Sequence substitutions in a minibinder against a LexA repressor DNA-binding domain-containing protein

The target is a LexA repressor DNA-binding domain-containing protein from Gemmatimonadota.

Target sequence: MFEMNEVQSTVSEMQRNTFLRRIAEVSQEDPNRWVPVGIIGEELGLPYEVALAIVDRLREEGFVRRGGGGRLEPPHGPRVHILPQGVEHLRALDEGQNG

Starting binder sequence: SLSRRQRRLIRKIIQLTKIIIMLIKQLIFLIRRAIKTGKPKSYRPDIREASRVIRKFTRFLRELIRALAAA

In silico complex, binder last:
């Protein structure tokens, strides 16, 4: 029933949701603030490349928008702004306990 | 000396153990954040989910260990 590919998928979903929640929390303090994702990754104990992959996934899902501008050195990394769909995703998770 | 099945089970056990350790570190980090910020509501869903996943993976690890003992 339970397999290693399901283990990897479960971890990925959990990390993505935790990352998004942290972005939303920072953004609520300043709705116009762009959040450096490398800093979030450090706070969550994630390797920088993992944080970048999560950001790419969140952008593809329409939950965040990546800011324009140049490349940033680690640990800061690219900056993101949470989108309404990302907030709605988190609200649905909280109401359904995970959907 | 070890069979193909035994080697496969050992690899899975090692891999899953590393994942569980990482999840426990992440759980501890979230708990510390909840305490430091004084906002346990902000972290409760993530703490609950990490705890649930750790329990699920621990049960799976026990099944793998039993399978290895039987092999």
């Amino acid at each position: 029933m339970f397999e290693m590919n399901e283990v990897q998928s479960t971890v990925s979903e959990m990390q993505r949701n935790t990352f998004l929640r942290r972005i939303a929390e920072v953004s609520q303090e300043d709705p116009n603030r762009w959040v450096p994702v490398g800093i979030i990754g450090e706070e969550l104990g994630l390797p920088y490349e993992v944080a970048l992959a999560i950001v790419d996934r969140l952008r593809e899902e329409g939950f965040v928008r990546r800011g324009g501008g140049g490349r940033l050195e680690p640990p800061h990394g690219p900056r993101v702004h949470i989108l309404p769909q990302g907030v709605e995703h988190l609200r649905a998770l909280d109401e359904g306990q995970n959907g | 000396s070890l069979s193909r099945r035994q080697r496969r089970l050992i690899r899975k056990i090692i891999q899953l153990t590393k994942i569980i350790i990482m999840l426990i570190k992440q759980l501890i980090f979230l708990i510390r954040r909840a305490i430091k910020t004084g906002k346990p509501k902000s972290y409760r869903p993530d703490i609950r989910e990490a705890s649930r996943v750790i329990r699920k993976f621990t049960r799976f690890l026990r099944e793998l260990i039993r399978a290895l003992a039987a092999a």

All structures and effects on binding are computational predictions, not measurements.

Here the binder substitutions M22->S + Y43->A + F57->W are examined. Predicted binding is greatly diminished relative to the starting sequence, which remains the template. Originally, binder Y43 hydrogen-bonds to target E25, binder F57 rests against target F2, V7, T10 and V11, and binder M22 grazes the surface. The variant cannot be placed reliably, so a lost hydrogen bond and crowding by tryptophan are only possible causes.

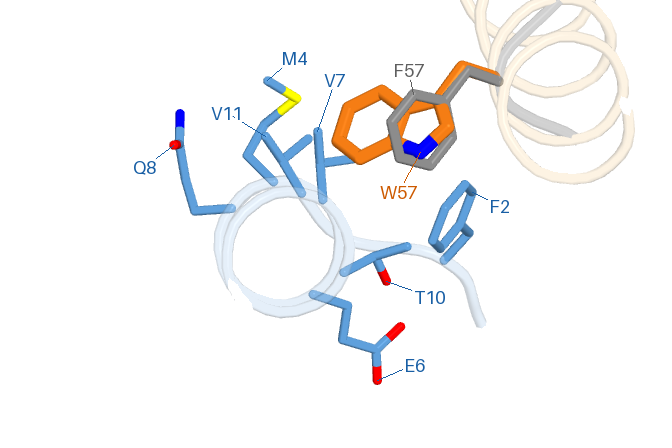
F57->W is overlaid on the template's pose near target F2, V7, T10 and V11, with the old side chain gray, the new one orange and target residues blue. Dashes in these pictures mark polar contacts in a single prediction; the discussion ignores those that don't recur across predictions.

There is reason to expect that Y43->H + F57->L leaves binding about the same. In the binder's second helix, histidine scarcely reaches target E25, while leucine keeps target F2 and V7 but loses T10 and V11. Binder L23 picks up target V11, perhaps compensating. The template is unchanged.

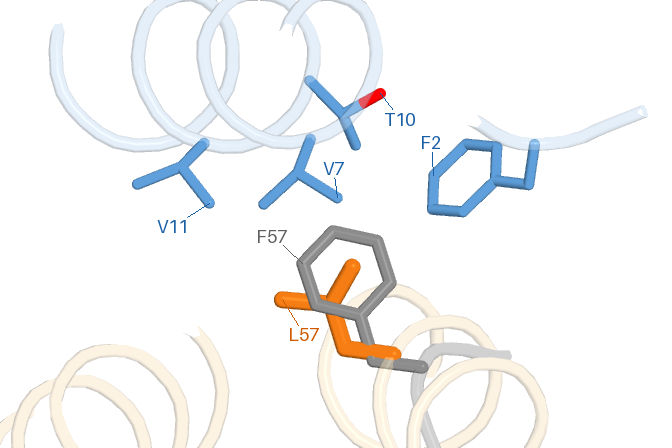
F57->L is shown with target F2, V7, T10 and V11.

The F57->L + F60->L design is predicted to reduce affinity sharply and is set aside. Binder F60 spans target F2, E3, M4 and V7, whereas L60 reaches only target F2, and binder L57 only target V7. Since F57->L is tolerated in the preceding design, shrinking both rings together may remove too much nonpolar surface.

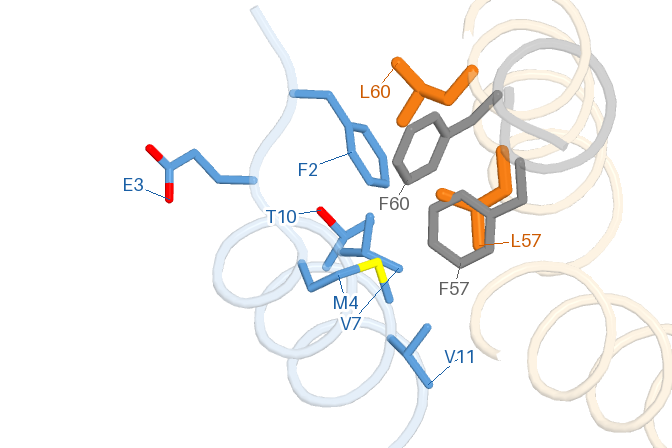
F60->L and F57->L are shown with target F2, E3, M4, V7, T10 and V11.

Next, Q15->E + L23->F is examined in the first helix. Modelled binding is greatly diminished, and the template stands. Binder Q15 originally lies against target M4, and binder L23 against target M14. With no dependable pose for the variant, the effects of added charge and added bulk cannot be separated.

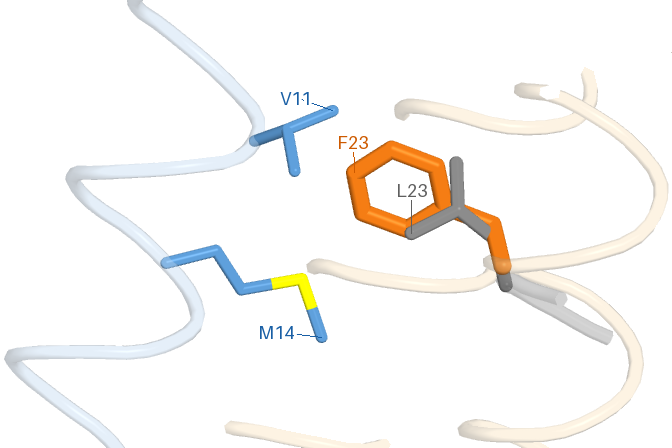
L23->F is shown with target V11 and M14.

L23->Q + S42->G + K56->R is expected to make binding weaker and is not kept. Binder R56 retains target F2 and adds a salt bridge to target E6. However, binder Q23 only brushes target M14, where leucine packed, and binder G42 gives up marginal contact. Weaker hydrophobic packing or glycine's flexibility may outweigh the new charge pair.

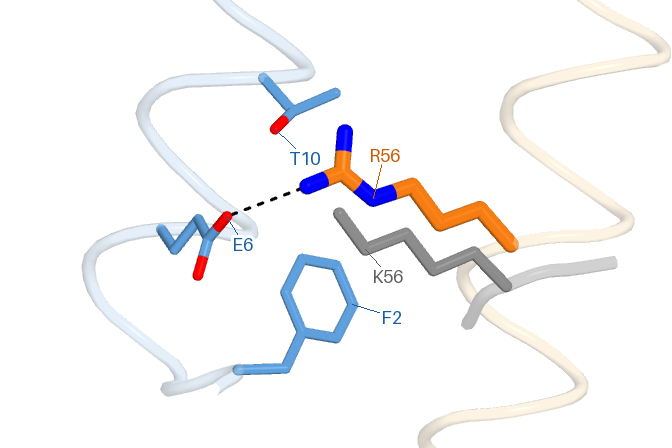
K56->R is shown with target F2, E6 and T10.

In the complex, K56->Q + F57->L is computed to be an affinity-reducing change, and the template is retained. Binder Q56 still meets target F2, but binder L57 holds only target V7, and binder F60 loses target E3. Thinner packing at this end of the interface is a plausible cause.

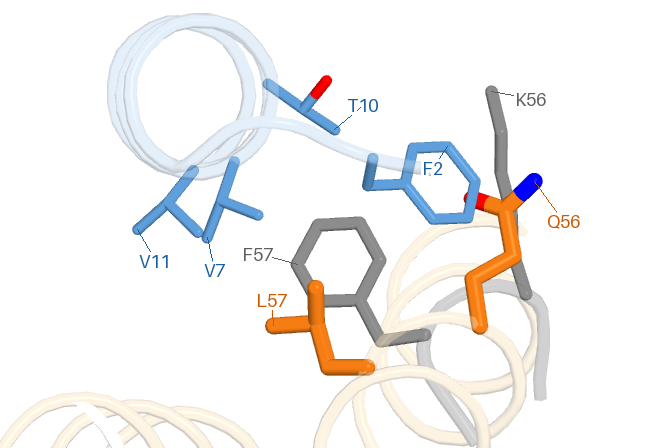
F57->L and K56->Q are shown with target F2, V7, T10 and V11.

Here I19->A + Q26->L + F60->M is examined. Predicted binding is enhanced, and this design becomes the template. Binder L26 settles against target M14 and T18, where glutamine made little contact. Binder A19 largely withdraws from target V7, and binder M60 keeps only target F2. Elsewhere, binder R33 gains a salt bridge to target E25, and binder L23 and F29 gain target V11 and T18, respectively. Better central packing may outweigh the losses, although no substitution can be credited alone.

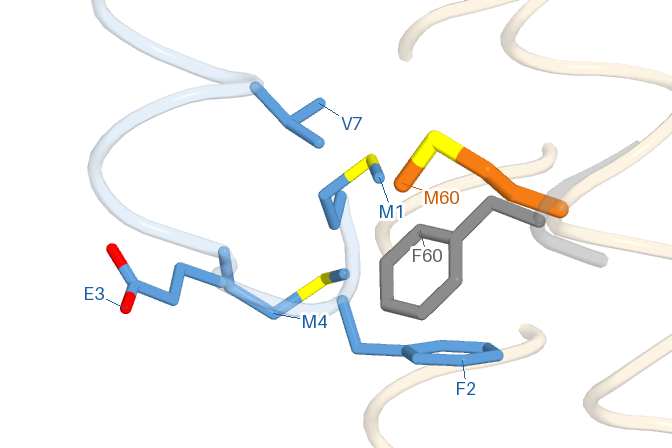
F60->M is shown with target M1, F2, E3, M4 and V7.

There is reason to expect that Q15->W + M60->K + E63->M makes binding much weaker. In the template, which is kept, binder Q15 contacts target M4, while binder M60 and E63 contact target F2. The variant has no trustworthy pose, but a charged lysine may suit that aromatic ring less well than methionine does.

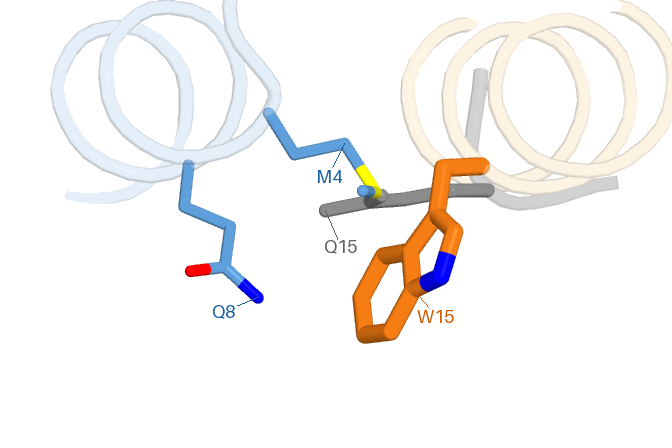
Q15->W is shown with target M4 and Q8.

The L26->W + Y43->F design is predicted to lower affinity greatly and is dropped. Binder W26 trades target M14 for target Q15, and binder F43, lacking the hydroxyl, loses the hydrogen bond to target E25. Binder S42 bonds to that glutamate instead, but binder R33 loses its salt bridge. The bulky indole may push the helices out of register.

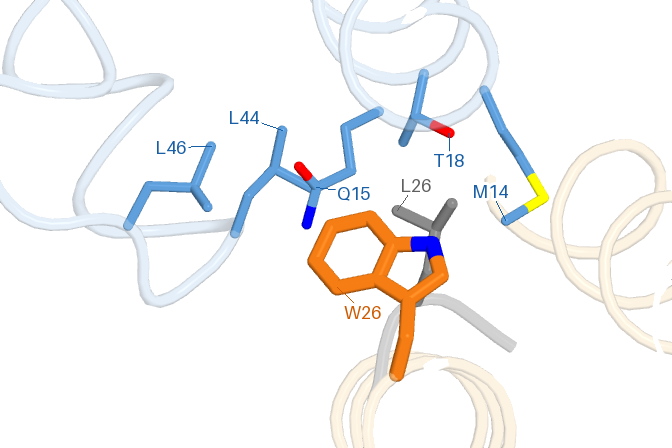
L26->W is shown with target M14, Q15, T18, L44 and L46.

When L23->A + F57->H is examined, computed binding is greatly diminished, leaving the template in place. Binder L23 normally covers target V11 and M14, and binder F57 covers target V7 and T10. No reliable complex emerges, but a shorter side chain and a more polar ring would both be expected to weaken this packing.

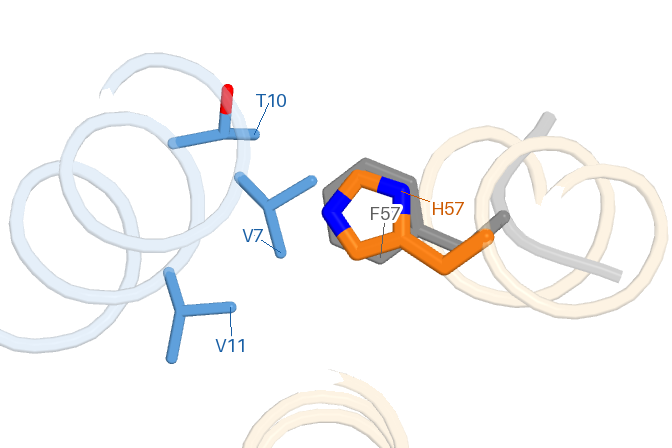
F57->H is shown with target V7, T10 and V11.

L23->A + F57->E is expected to make binding far weaker and is not adopted. The same contacts are at stake, and the pose is again uncertain. Burying a carboxylate beside target V7 is probably costly, although the shared alanine substitution could account for both results.

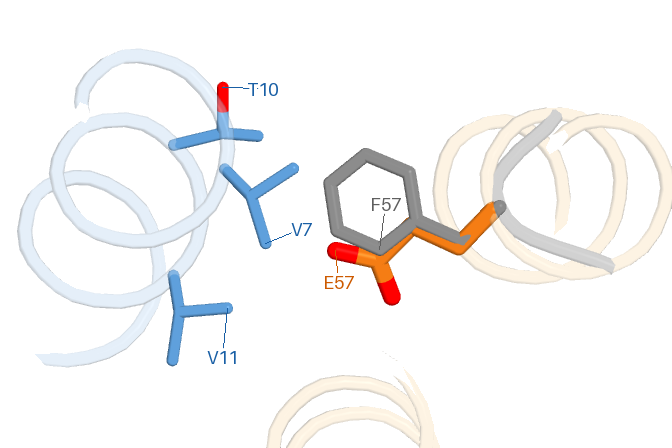
F57->E is overlaid on the template's pose beside target V7, T10 and V11.

For the bound minibinder, F29->Y + D46->Y is a predicted affinity-enhancing change, and both substitutions enter the template. Binder Y29 preserves the contacts with target T18, E43 and L44. Binder Y46 gives up aspartate's salt bridge to target R21 but lies against target N17, R21 and L93. This broader footprint suggests a benefit from the new ring, though its effect is not isolated.

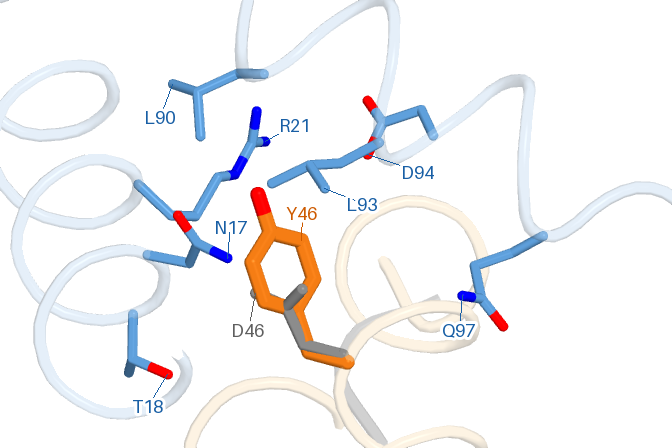
D46->Y is shown with target N17, T18, R21, L90, L93, D94 and Q97.

Here L26->D + V53->M is examined. Modelled binding is severely diminished, and neither substitution is kept. Binder L26 and V53 converge on target M14 from different helices, also touching target T18 and T10, respectively. The variant's placement is unresolved, but charge or extra length could disrupt this nonpolar cluster.

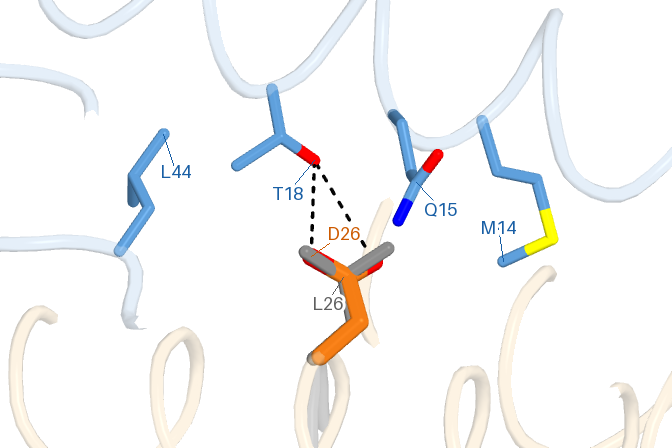
L26->D is shown with target M14, Q15, T18 and L44.

There is reason to expect that Y29->M + M60->R makes binding much weaker, so the template stands. Binder M29 keeps target L44 but loses target T18 and E43, while binder R60 leaves target F2 and merely skims target M1. Packing thus recedes at two separate sites, either of which may explain the decline.

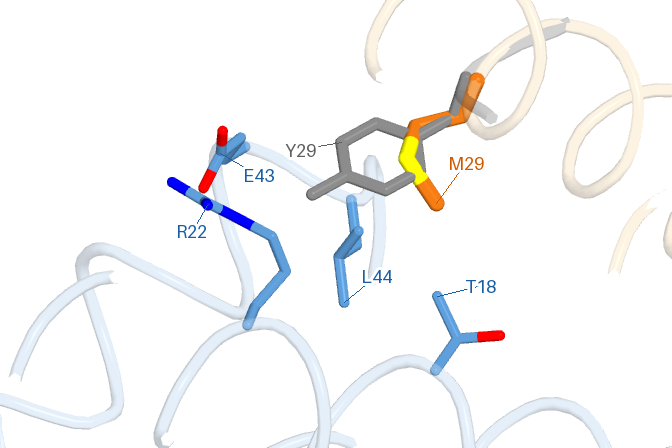
Y29->M is shown with target T18, R22, E43 and L44.

The Q15->E + A50->T design is computed to enhance affinity and becomes the template. Binder T50 packs against target M14, which alanine hardly reached, while binder E15 loosens contact with target M4. Binder Y46 exchanges target N17 for D94. Fuller enclosure of the target methionine may explain the gain. Tolerance of E15 here also suggests that phenylalanine was the liability in Q15->E + L23->F, albeit in a different template.

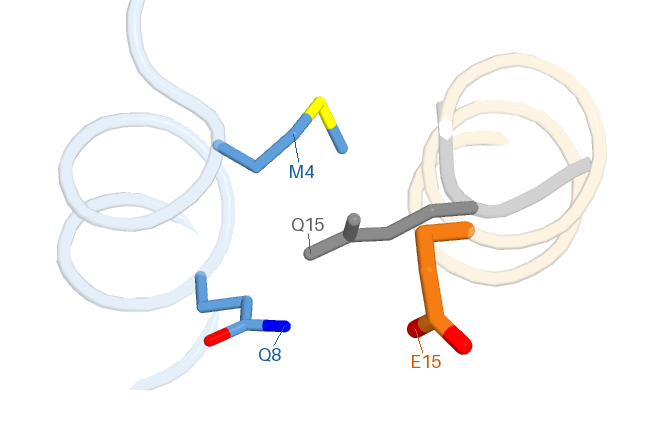
Q15->E is shown with target M4 and Q8.

Next, M22->Q + L23->F + E49->R is examined. Predicted binding is greatly diminished, and the design is discarded. In the template, binder M22 and L23 share target V11, L23 also meets target M14, and binder E49 is peripheral. As before, a design containing L23->F has no reliable pose, consistent with too little room for a ring.

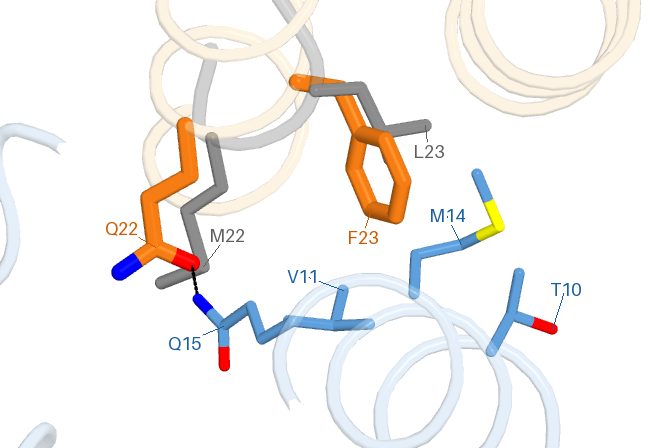
L23->F and M22->Q are shown with target T10, V11, M14 and Q15.

M22->Q + P45->G is expected to make binding neither appreciably stronger nor weaker, and the template is retained. Binder Q22 loosens contact with target V11, binder G45 stays marginal like the proline, and binder E49 gains target Q97. M22->Q therefore seems unlikely to explain the preceding loss alone.

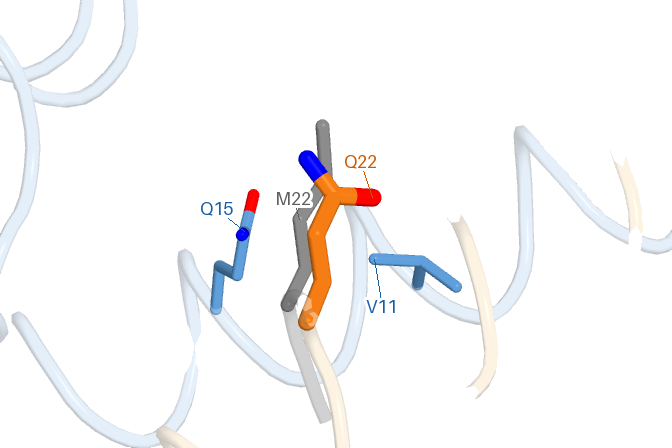
M22->Q is shown with target V11 and Q15.

The best design carries Q15->E + I19->A + Q26->L + F29->Y + D46->Y + A50->T + F60->M. Its interface is modelled with confidence, and its predicted binding is far better than that of the starting binder.

Final binder sequence: SLSRRQRRLIRKIIELTKAIIMLIKLLIYLIRRAIKTGKPKSYRPYIRETSRVIRKFTRMLRELIRALAAA

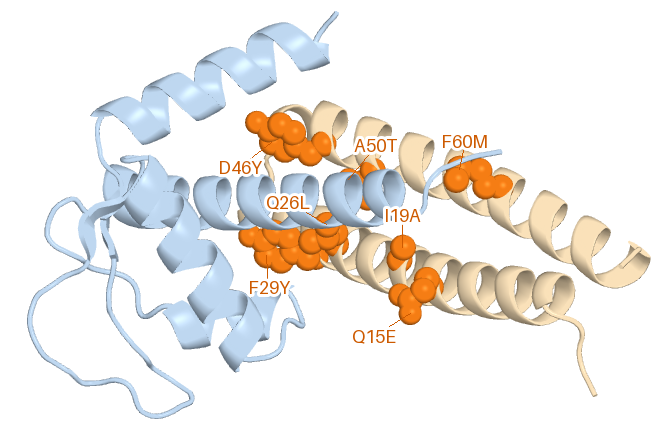
The final complex is shown with the target pale blue, the binder pale orange and side chains that differ from the start as orange spheres.

The predictions favor a largely nonpolar binder face along target V7, T10, V11, M14 and T18. Binder L23, L26, T50 and V53 surround target M14 with small to medium uncharged side chains. At one end, binder L16 and F57 cover target V7, and binder M60 and L64 cover target F2. At the other, the favored design sets aromatic rings at binder positions 29 and 46 against target L44 and R21, respectively, while binder R33 and Y43 make polar contacts with target E25. Binder positions 22 and 45 appear more permissive.

Because substitutions come in combinations, the liabilities are inferred. The predictions disfavor binders with large rings at 23 or 26, alanine or glutamine at 23, charge at 26, 57 or 60, or leucine at both 57 and 60.